# A nanobody against a BLUF blue-light sensor

A phenylalanine on a β-strand marks this site, with aliphatic side chains and a helix nearby. The target is an alphaproteobacterial protein of the BLUF family (sensors of blue light using FAD), and the binder is a nanobody.

Target sequence: MHRLVYFSNANLDLNLSAIEGMVEMSAERNRPRRISGALLYNGLNFLQILEGPRQALTPLYLQIRMDSRHSGVVKLVHERISMRSFPDWGMKLVCGAPEYVAVARETAPREGGLSAMVDGFFSVGQAAAFAEHR

Starting binder: QVQLVESGGGLVQAGGSLRLSCAASGYTSSIFIMGWFRQAPGKEREGVAAMFARTGSTLYADSVKGRFTISRDKGKNTVYLQMDSLKPEDTATYYCAALLISSSRSNAVQWGQGTQVTVSS

Predicted complex (target, then binder):
């Protein structure tokens, strides 16, 4: 069982509805592959947490790097894990709106730096998301 | 924009230690994560350790947990990578990186020039 975390710059021509649709399609593709996780979106960037078998994550990450809906993909972590943080999610969208952030915090187990990672992403990303509208 | 200045690489015997430094300057308020990445010849660049700018929370690659420590100074613009119990497998070019929040669609990552770490057996 592995976890892969990446960061990227979201293309500015995406809207929230398109991102929601993308996550729904990802959830359908990910369940048969035993992949679960969350896609965090702050209005400018993605931070995605992927959990599953190494054999499933490796080809998925290659597809993600080629996806035109974002750029500047950087793999932060690829680690072995003993337990999933998102066992019930094929893929869950977490965006900068307070209701989405609260749900992610409630459903994520308190594992190592995972909760702090979500907090860190949205504390900065919320400010940046509002800066986009200037 | 952000500038990154790295130091601390070198040659060391297995079991030894090195400390890398990376000083950030410029528009540092846009930094979301400061981190260390490495790339061995013929391999993909991989994340080694990262720190979230606002919270100070850290992430580590599984291969370096317990041996490497990322930290920062009180000003929060300089991060360090303390590398202990070094192995020949740790031989790589090590890069400091700043992951940026930006509204301009510019590259989300600023990279340092890299510093070589060579661990001899």
């Amino acid at each position: 069982m592995h976890r892969l975390v990446y960061f990227s710059n979201a293309n500015l021509d995406l809207n929230l509805s398109a991102i929601e649709g993308m996550v729904e399609m990802s959830a359908e593709r990910n369940r048969p592959r035993r992949i679960s996780g969350a896609l965090l979106y702050n209005g400018l960037n993605f931070l995605q947490i992927l959990e599953g078998p190494r054999q499933a994550l490796t080809p998925l990450y290659l597809q993600i790097r080629m996806d035109s809906r974002h750029s500047g993909v950087v793999k932060l972590v690829h680690e072995r894990i003993s337990m999933r943080s998102f066992p019930d999610w094929g893929m869950k969208l977490v965006c900068g709106a307070p209701e989405y952030v609260a749900v992610a915090r409630e459903t994520a187990p308190r594992e190592g730096g995972l909760s702090a990672m979500v907090d860190g992403f949205f504390s900065v990303g919320q400010a940046a998301a509002f800066a986009e509208h200037r | 924009q952000v500038q990154l200045v790295e130091s601390g690489g070198g040659l060391v015997q297995a079991g030894g230690s090195l400390r890398l430094s990376c000083a950030a300057s410029g528009y540092t308020s846009s930094i979301f994560i400061m981190g260390w990445f490495r790339q061995a010849p013929g391999k993909e660049r991989e994340g080694v350790a990262a720190m979230f700018a606002r919270t100070g929370s850290t992430l580590y690659a599984d291969s370096v947990k317990g041996r490497f420590t990322i930290s920062r100074d009180k000003g929060k613009n300089t991060v360090y990578l303390q590398m202990d119990s070094l192995k020949p497998e740790d031989t790589a070019t090590y890069y400091c990186a700043a992951l940026l929040i930006s509204s301009s669609r510019s590259n989300a990552v600023q990279w340092g020039q890299g510093t070589q770490v060579t661990v001899s057996s």

All structures here are modelled, and every verdict on binding is a prediction drawn from them, not a measurement. Numbering is sequential along each chain and follows no antibody scheme. Each round edits the template, meaning the best design so far.

## 1. Binder positions 57, 99 and 101

CDR2 takes glycine in place of Ser57, and CDR3 takes methionine in place of Leu99 and phenylalanine in place of Ile101. This variant is predicted to bind more strongly than the start and becomes the template.

Met99 keeps target Phe7 and adds Leu76. Phe101 keeps target Val124 and trades Ala128 for Asn42 and Leu44, while Gly57 mostly gives up target Ala116. Broader nonpolar coverage plausibly helps, though no edit is isolated.

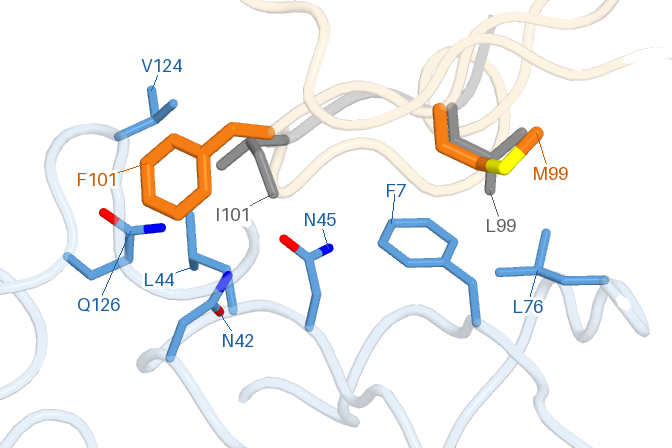
Phenylalanine in place of Ile101 and methionine in place of Leu99 near target Phe7, Leu44 and Leu76, with old side chains gray, new ones orange and target residues blue. In every panel, a dashed line is a polar contact in that particular model; some don't hold up in repeat predictions, and the text doesn't count them.

## 2. Binder positions 32 and 101

CDR1 takes tryptophan in place of Phe32, alongside lysine in place of Phe101. In summary, this is a predicted setback.

Trp32 retains target Phe7 and Phe121 but loses Val124. Lys101 leaves target Asn42, Leu44 and Val124 for Gln126, suggesting that a charged chain suits this largely nonpolar patch poorly.

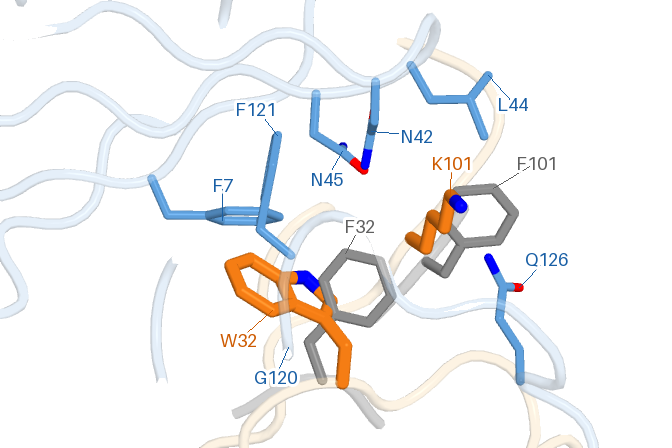
Tryptophan in place of Phe32 and lysine in place of Phe101, with target Phe7, Phe121 and Gln126.

## 3. Binder positions 52 and 57

Provided CDR2 carries asparagine in place of Phe52 and serine in place of Gly57, the binder's hold is expected to loosen sharply.

The template's Phe52 lies against target Leu47, Met117 and Gly120, but the variant cannot be placed reliably. Since the starting binder tolerates Ser57, the polar Asn52 is the likelier cause.

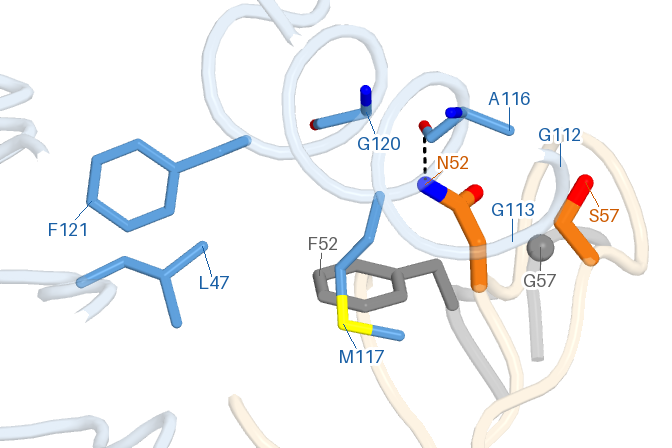
Asparagine in place of Phe52 and serine in place of Gly57, with target Leu47, Ala116 and Met117.

## 4. Binder positions 52 and 102

With leucine in place of Phe52 and, in CDR3, histidine in place of Ser102, modelled binding seems far weaker than the template's.

Ser102 only grazes target Asn9, Leu44 and Asn45, and Leu52 preserves nonpolar character, yet no dependable binding arrangement emerges. The contacts cannot say which edit is responsible.

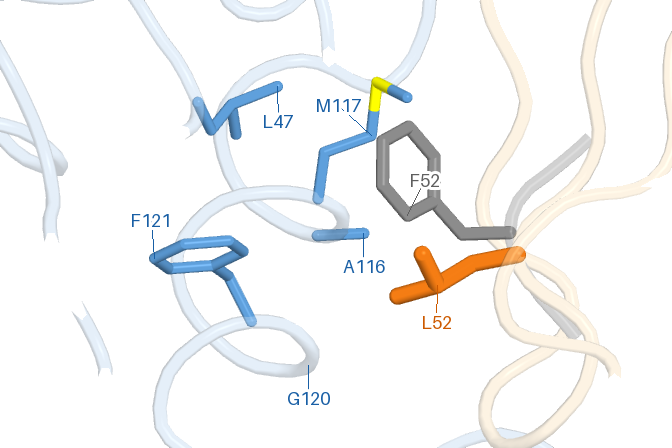
Leucine in place of Phe52, with target Leu47, Met117 and Gly120.

## 5. Binder positions 52 and 101

The summary for arginine in place of Phe52 and serine in place of Phe101 is a large predicted setback.

The binder's position is again uncertain. Two rings leave nonpolar patches at once and a charge arrives near target Met117, any of which could contribute.

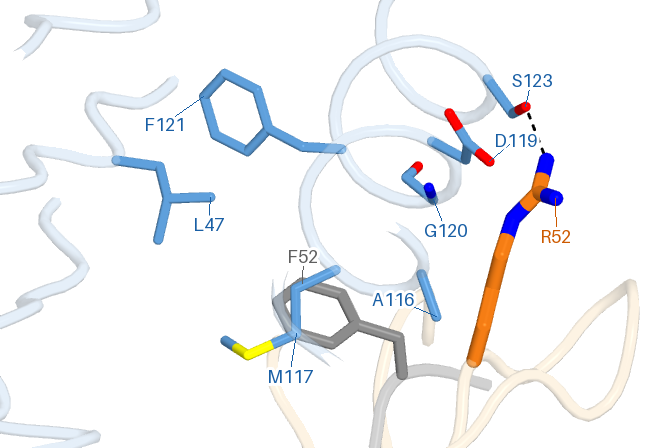
Arginine in place of Phe52, with target Leu47, Met117 and Phe121.

## 6. Binder positions 52 and 54

Provided CDR2 has alanine in place of Phe52 and serine in place of Arg54, the hold is predicted to tighten. This becomes the template.

Ala52 touches only target Met117, and Ser54 hydrogen-bonds to target Ser123, which Arg54 merely leaned against. Binder Ile33 gains target Met117, while binder Leu59 trades target Leu76 for Val5 and Leu114. Position 52 evidently needs no ring, and the smaller pair may let neighbouring residues settle closer.

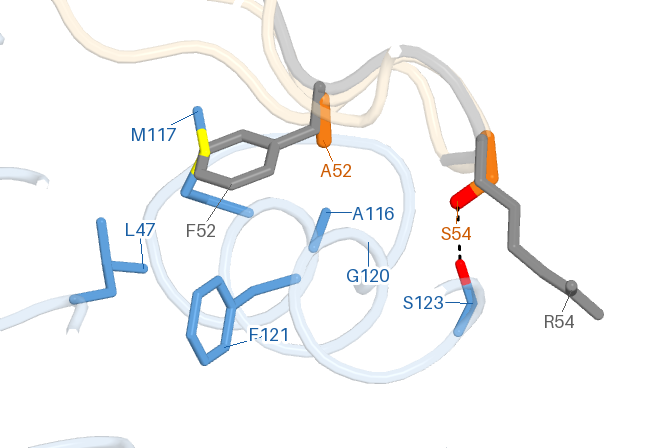
Alanine in place of Phe52 and serine in place of Arg54, with target Met117 and Ser123.

## 7. Binder positions 32 and 103

The variant with leucine in place of Phe32 and, in CDR3, arginine in place of Ser103 seems to bind more strongly in the model. Both edits join the template.

Leu32 keeps target Phe7, Phe121 and Val124 but releases Asn45, whose backbone now hydrogen-bonds with binder Leu100. Where Ser103 only brushed target Leu44, Arg103 rests on it and forms a salt bridge with Glu132. Binder Ala108 also gains target Asn9. Either edit could account for the gain.

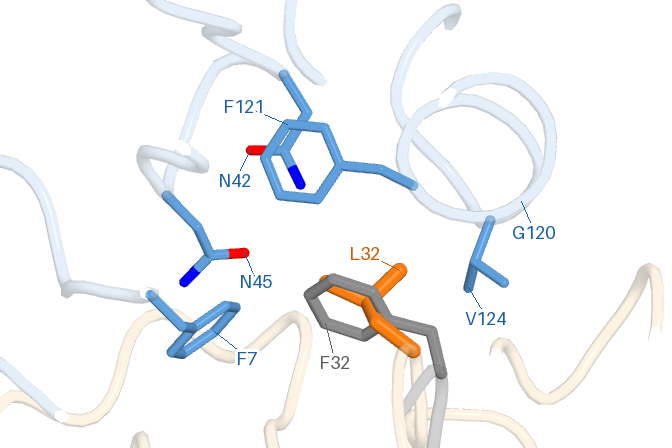
Leucine in place of Phe32, with target Phe7, Asn45, Phe121 and Val124.

## 8. Binder positions 29 and 59

CDR1 takes asparagine in place of Ser29, and CDR2 glutamate in place of Leu59. The computed summary is a setback.

Position 29 stays marginal to target Val124. Glu59 hydrogen-bonds to the backbone of target Leu114, but loses Val5 and brings negative charge close to Glu79. Binder Asp62 also loses its backbone bond with target His78. Repulsion and reduced packing probably outweigh the new bond.

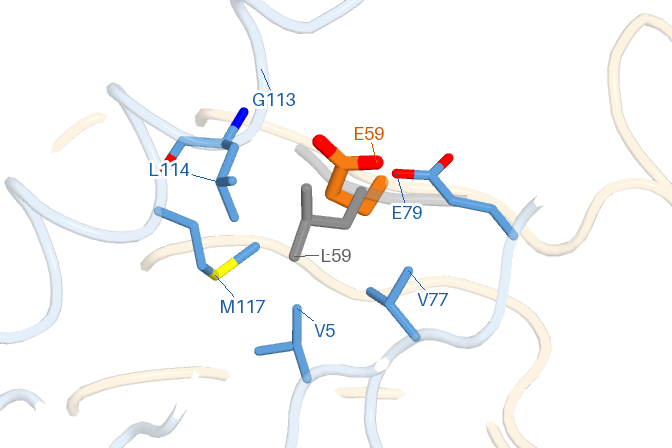
Glutamate in place of Leu59, with target Val5, Glu79 and Leu114.

## 9. Binder positions 33 and 100

With valine in place of Ile33 in CDR1 and serine in place of Leu100 in CDR3, the predicted hold stays about the same. The template is kept.

The shorter Val33 retains target Met117 but not Leu76, and Ser100 lacks the bond to target Asn45's backbone. Those contacts appear dispensable here.

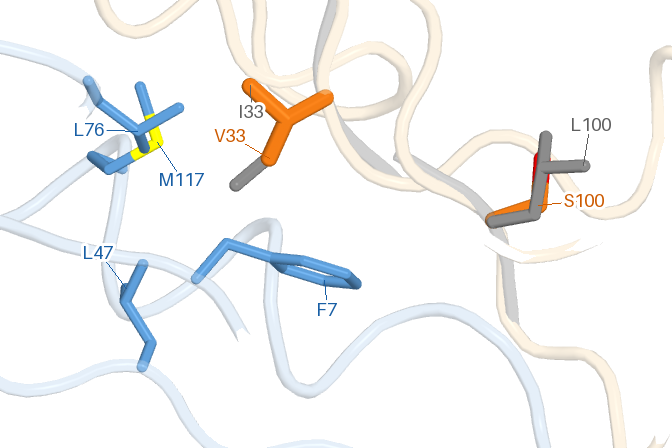
Valine in place of Ile33 and serine in place of Leu100, with target Phe7, Leu76 and Met117.

## 10. Binder positions 59, 100 and 101

This variant has tyrosine in place of Leu59, valine in place of Leu100 and aspartate in place of Phe101. It is predicted to bind far less strongly than the template.

Tyr59 trades target Val5 and Leu114 for Gly113, and Val100 loses the bond to target Asn45. Phe101 spans target Asn42, Leu44, Val124, Gly125 and Ala129, whereas Asp101 keeps only Val124. The whole binder shifts, bringing its Asp62 near target Glu79, so the cost cannot be assigned to one edit.

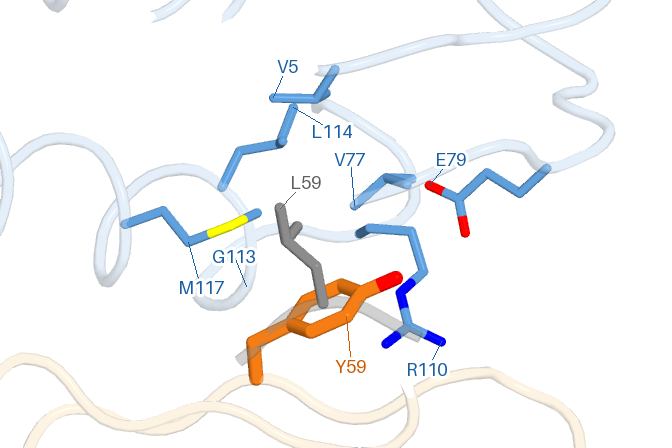
Tyrosine in place of Leu59, with target Val5, Val77, Gly113 and Leu114.

## 11. Binder positions 102 and 108

The summary for asparagine in place of Ser102 and isoleucine in place of Ala108, both in CDR3, is a neutral change in predicted binding. Neither is retained.

Position 102 remains peripheral, and Ile108 meets target Asn9 as alanine does, so the added bulk finds no new partner. Binder Leu100's bond to target Asn45 again disappears at little apparent cost.

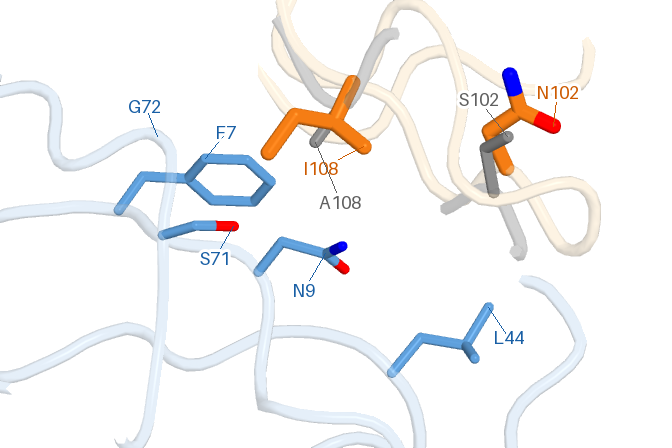
Isoleucine in place of Ala108 and asparagine in place of Ser102, with target Asn9 and Leu44.

## 12. Binder positions 32 and 101

Provided the binder has phenylalanine in place of Leu32 and isoleucine in place of Phe101, its modelled hold loosens greatly.

Both are starting residues. Phe32 trades target Val124 for Asn45, and Ile101 keeps only Val124 of the ring's patch. Binder hydrogen bonds to the backbones of target His78 and Asn45 also go. Nonpolar character alone seems insufficient at 101, though Phe32 may share the cost.

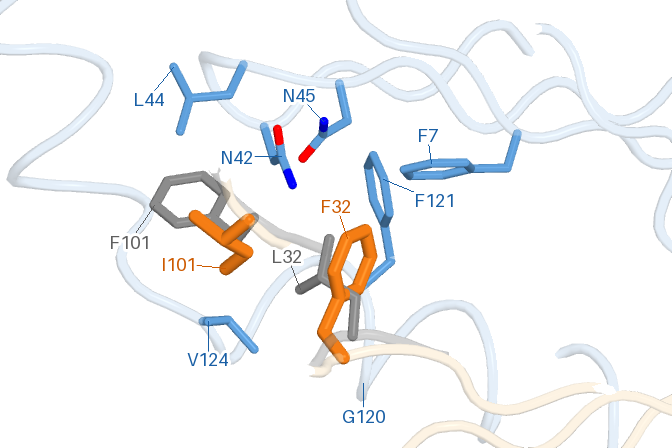
Phenylalanine in place of Leu32 and isoleucine in place of Phe101, with target Phe7, Leu44 and Val124.

## 13. Binder positions 57 and 101

With alanine in place of Gly57 and tyrosine in place of Phe101, the variant seems to match the template in predicted binding, and the template stands.

Ala57 makes firmer contact with target Ala116 and Met117, while binder Thr55 loses packing against target Ala116 and Gly120. Tyr101 keeps only target Asn42 and Leu44, and binder framework Glu44 gains a salt bridge with target Arg65. Gains and losses may cancel.

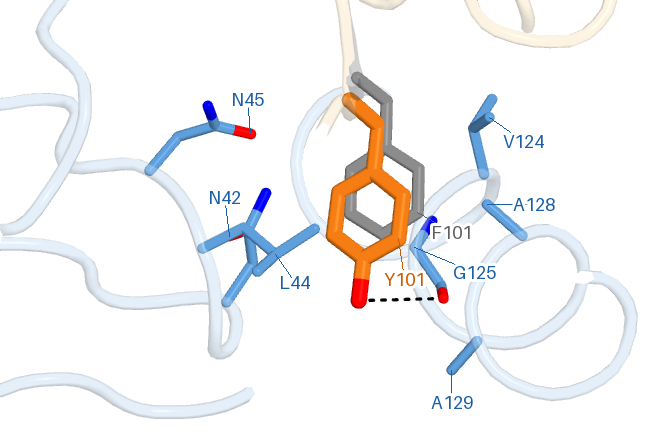
Tyrosine in place of Phe101, with target Asn42, Leu44 and Val124.

## 14. Binder positions 29, 54 and 59

The edits are lysine in place of Ser29, arginine in place of Ser54 and glutamate in place of Leu59. Together they are a predicted setback.

Lys29 stays peripheral, and Arg54 preserves the hydrogen bond to target Ser123. Glu59 again loses target Val5 and approaches Glu79, which makes it the likeliest cause, as in round 8.

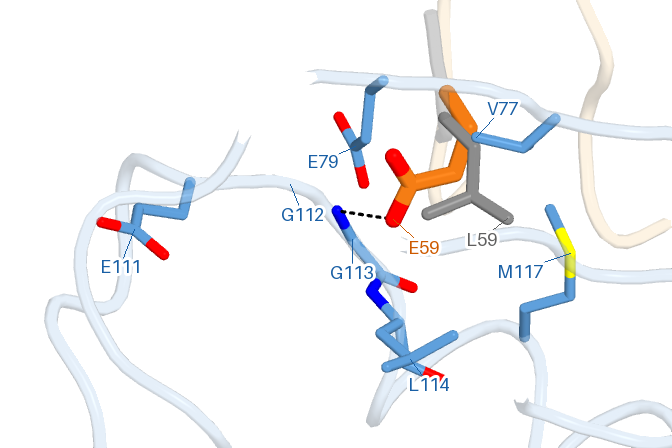
Glutamate in place of Leu59, with target Val77, Glu79 and Leu114.

## 15. Binder positions 99 and 103

Given leucine in place of Met99 and tyrosine in place of Arg103, the hold is expected to stay much the same. The template is unchanged.

Leu99 reaches target Phe7 and Leu76 just as methionine does. Tyr103 keeps target Leu44 without the salt bridge to Glu132, suggesting that the charge is optional.

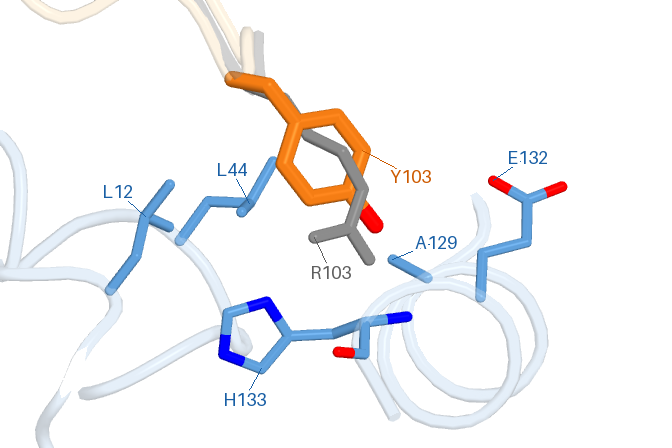
Tyrosine in place of Arg103, with target Leu44 and Glu132.

## What this target wants

The best design is the round 7 template, with a confidently modelled interface and far better predicted binding than the start. It carries Leu32, Ala52, Ser54, Gly57, Met99, Phe101 and Arg103.

Final binder: QVQLVESGGGLVQAGGSLRLSCAASGYTSSILIMGWFRQAPGKEREGVAAMAASTGGTLYADSVKGRFTISRDKGKNTVYLQMDSLKPEDTATYYCAAMLFSRSRSNAVQWGQGTQVTVSS

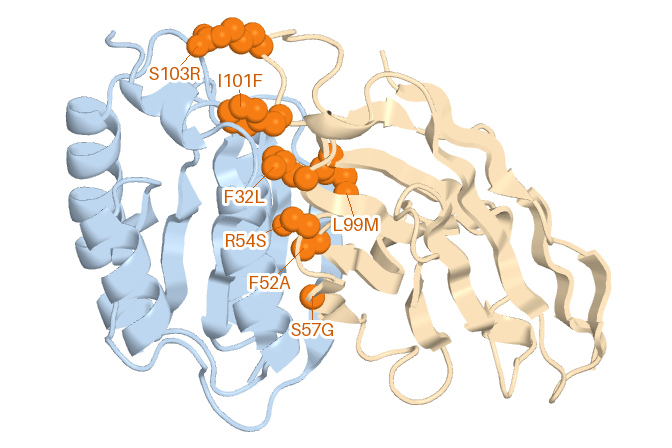
The final complex, with the target pale blue, the binder pale orange and side chains that differ from the start as orange spheres.

The predictions favor broad nonpolar coverage, though every edit was tested alongside others. They favor an aromatic ring at binder position 101 against target Asn42 and Leu44, leucine at 32 against target Phe7, Phe121 and Val124, and methionine or leucine at 99 over target Phe7 and Leu76. Around target Met117, they favor binder Leu59 and Ala52, with binder Ser54 bonding to target Ser123.

At the edges, arginine or tyrosine at binder position 103 can cover target Leu44. The binder's framework contributes throughout the final model, with Phe37 on target Val74 and Leu76, Asp62 bonded to target His78 and Lys65 paired with target Glu79.

The predictions argue against an acid at binder position 59, near target Glu79, and against giving up the ring at 101. Variants with asparagine, leucine or arginine at 52, or with a new aromatic at 32 or 59, also fare poorly in the models.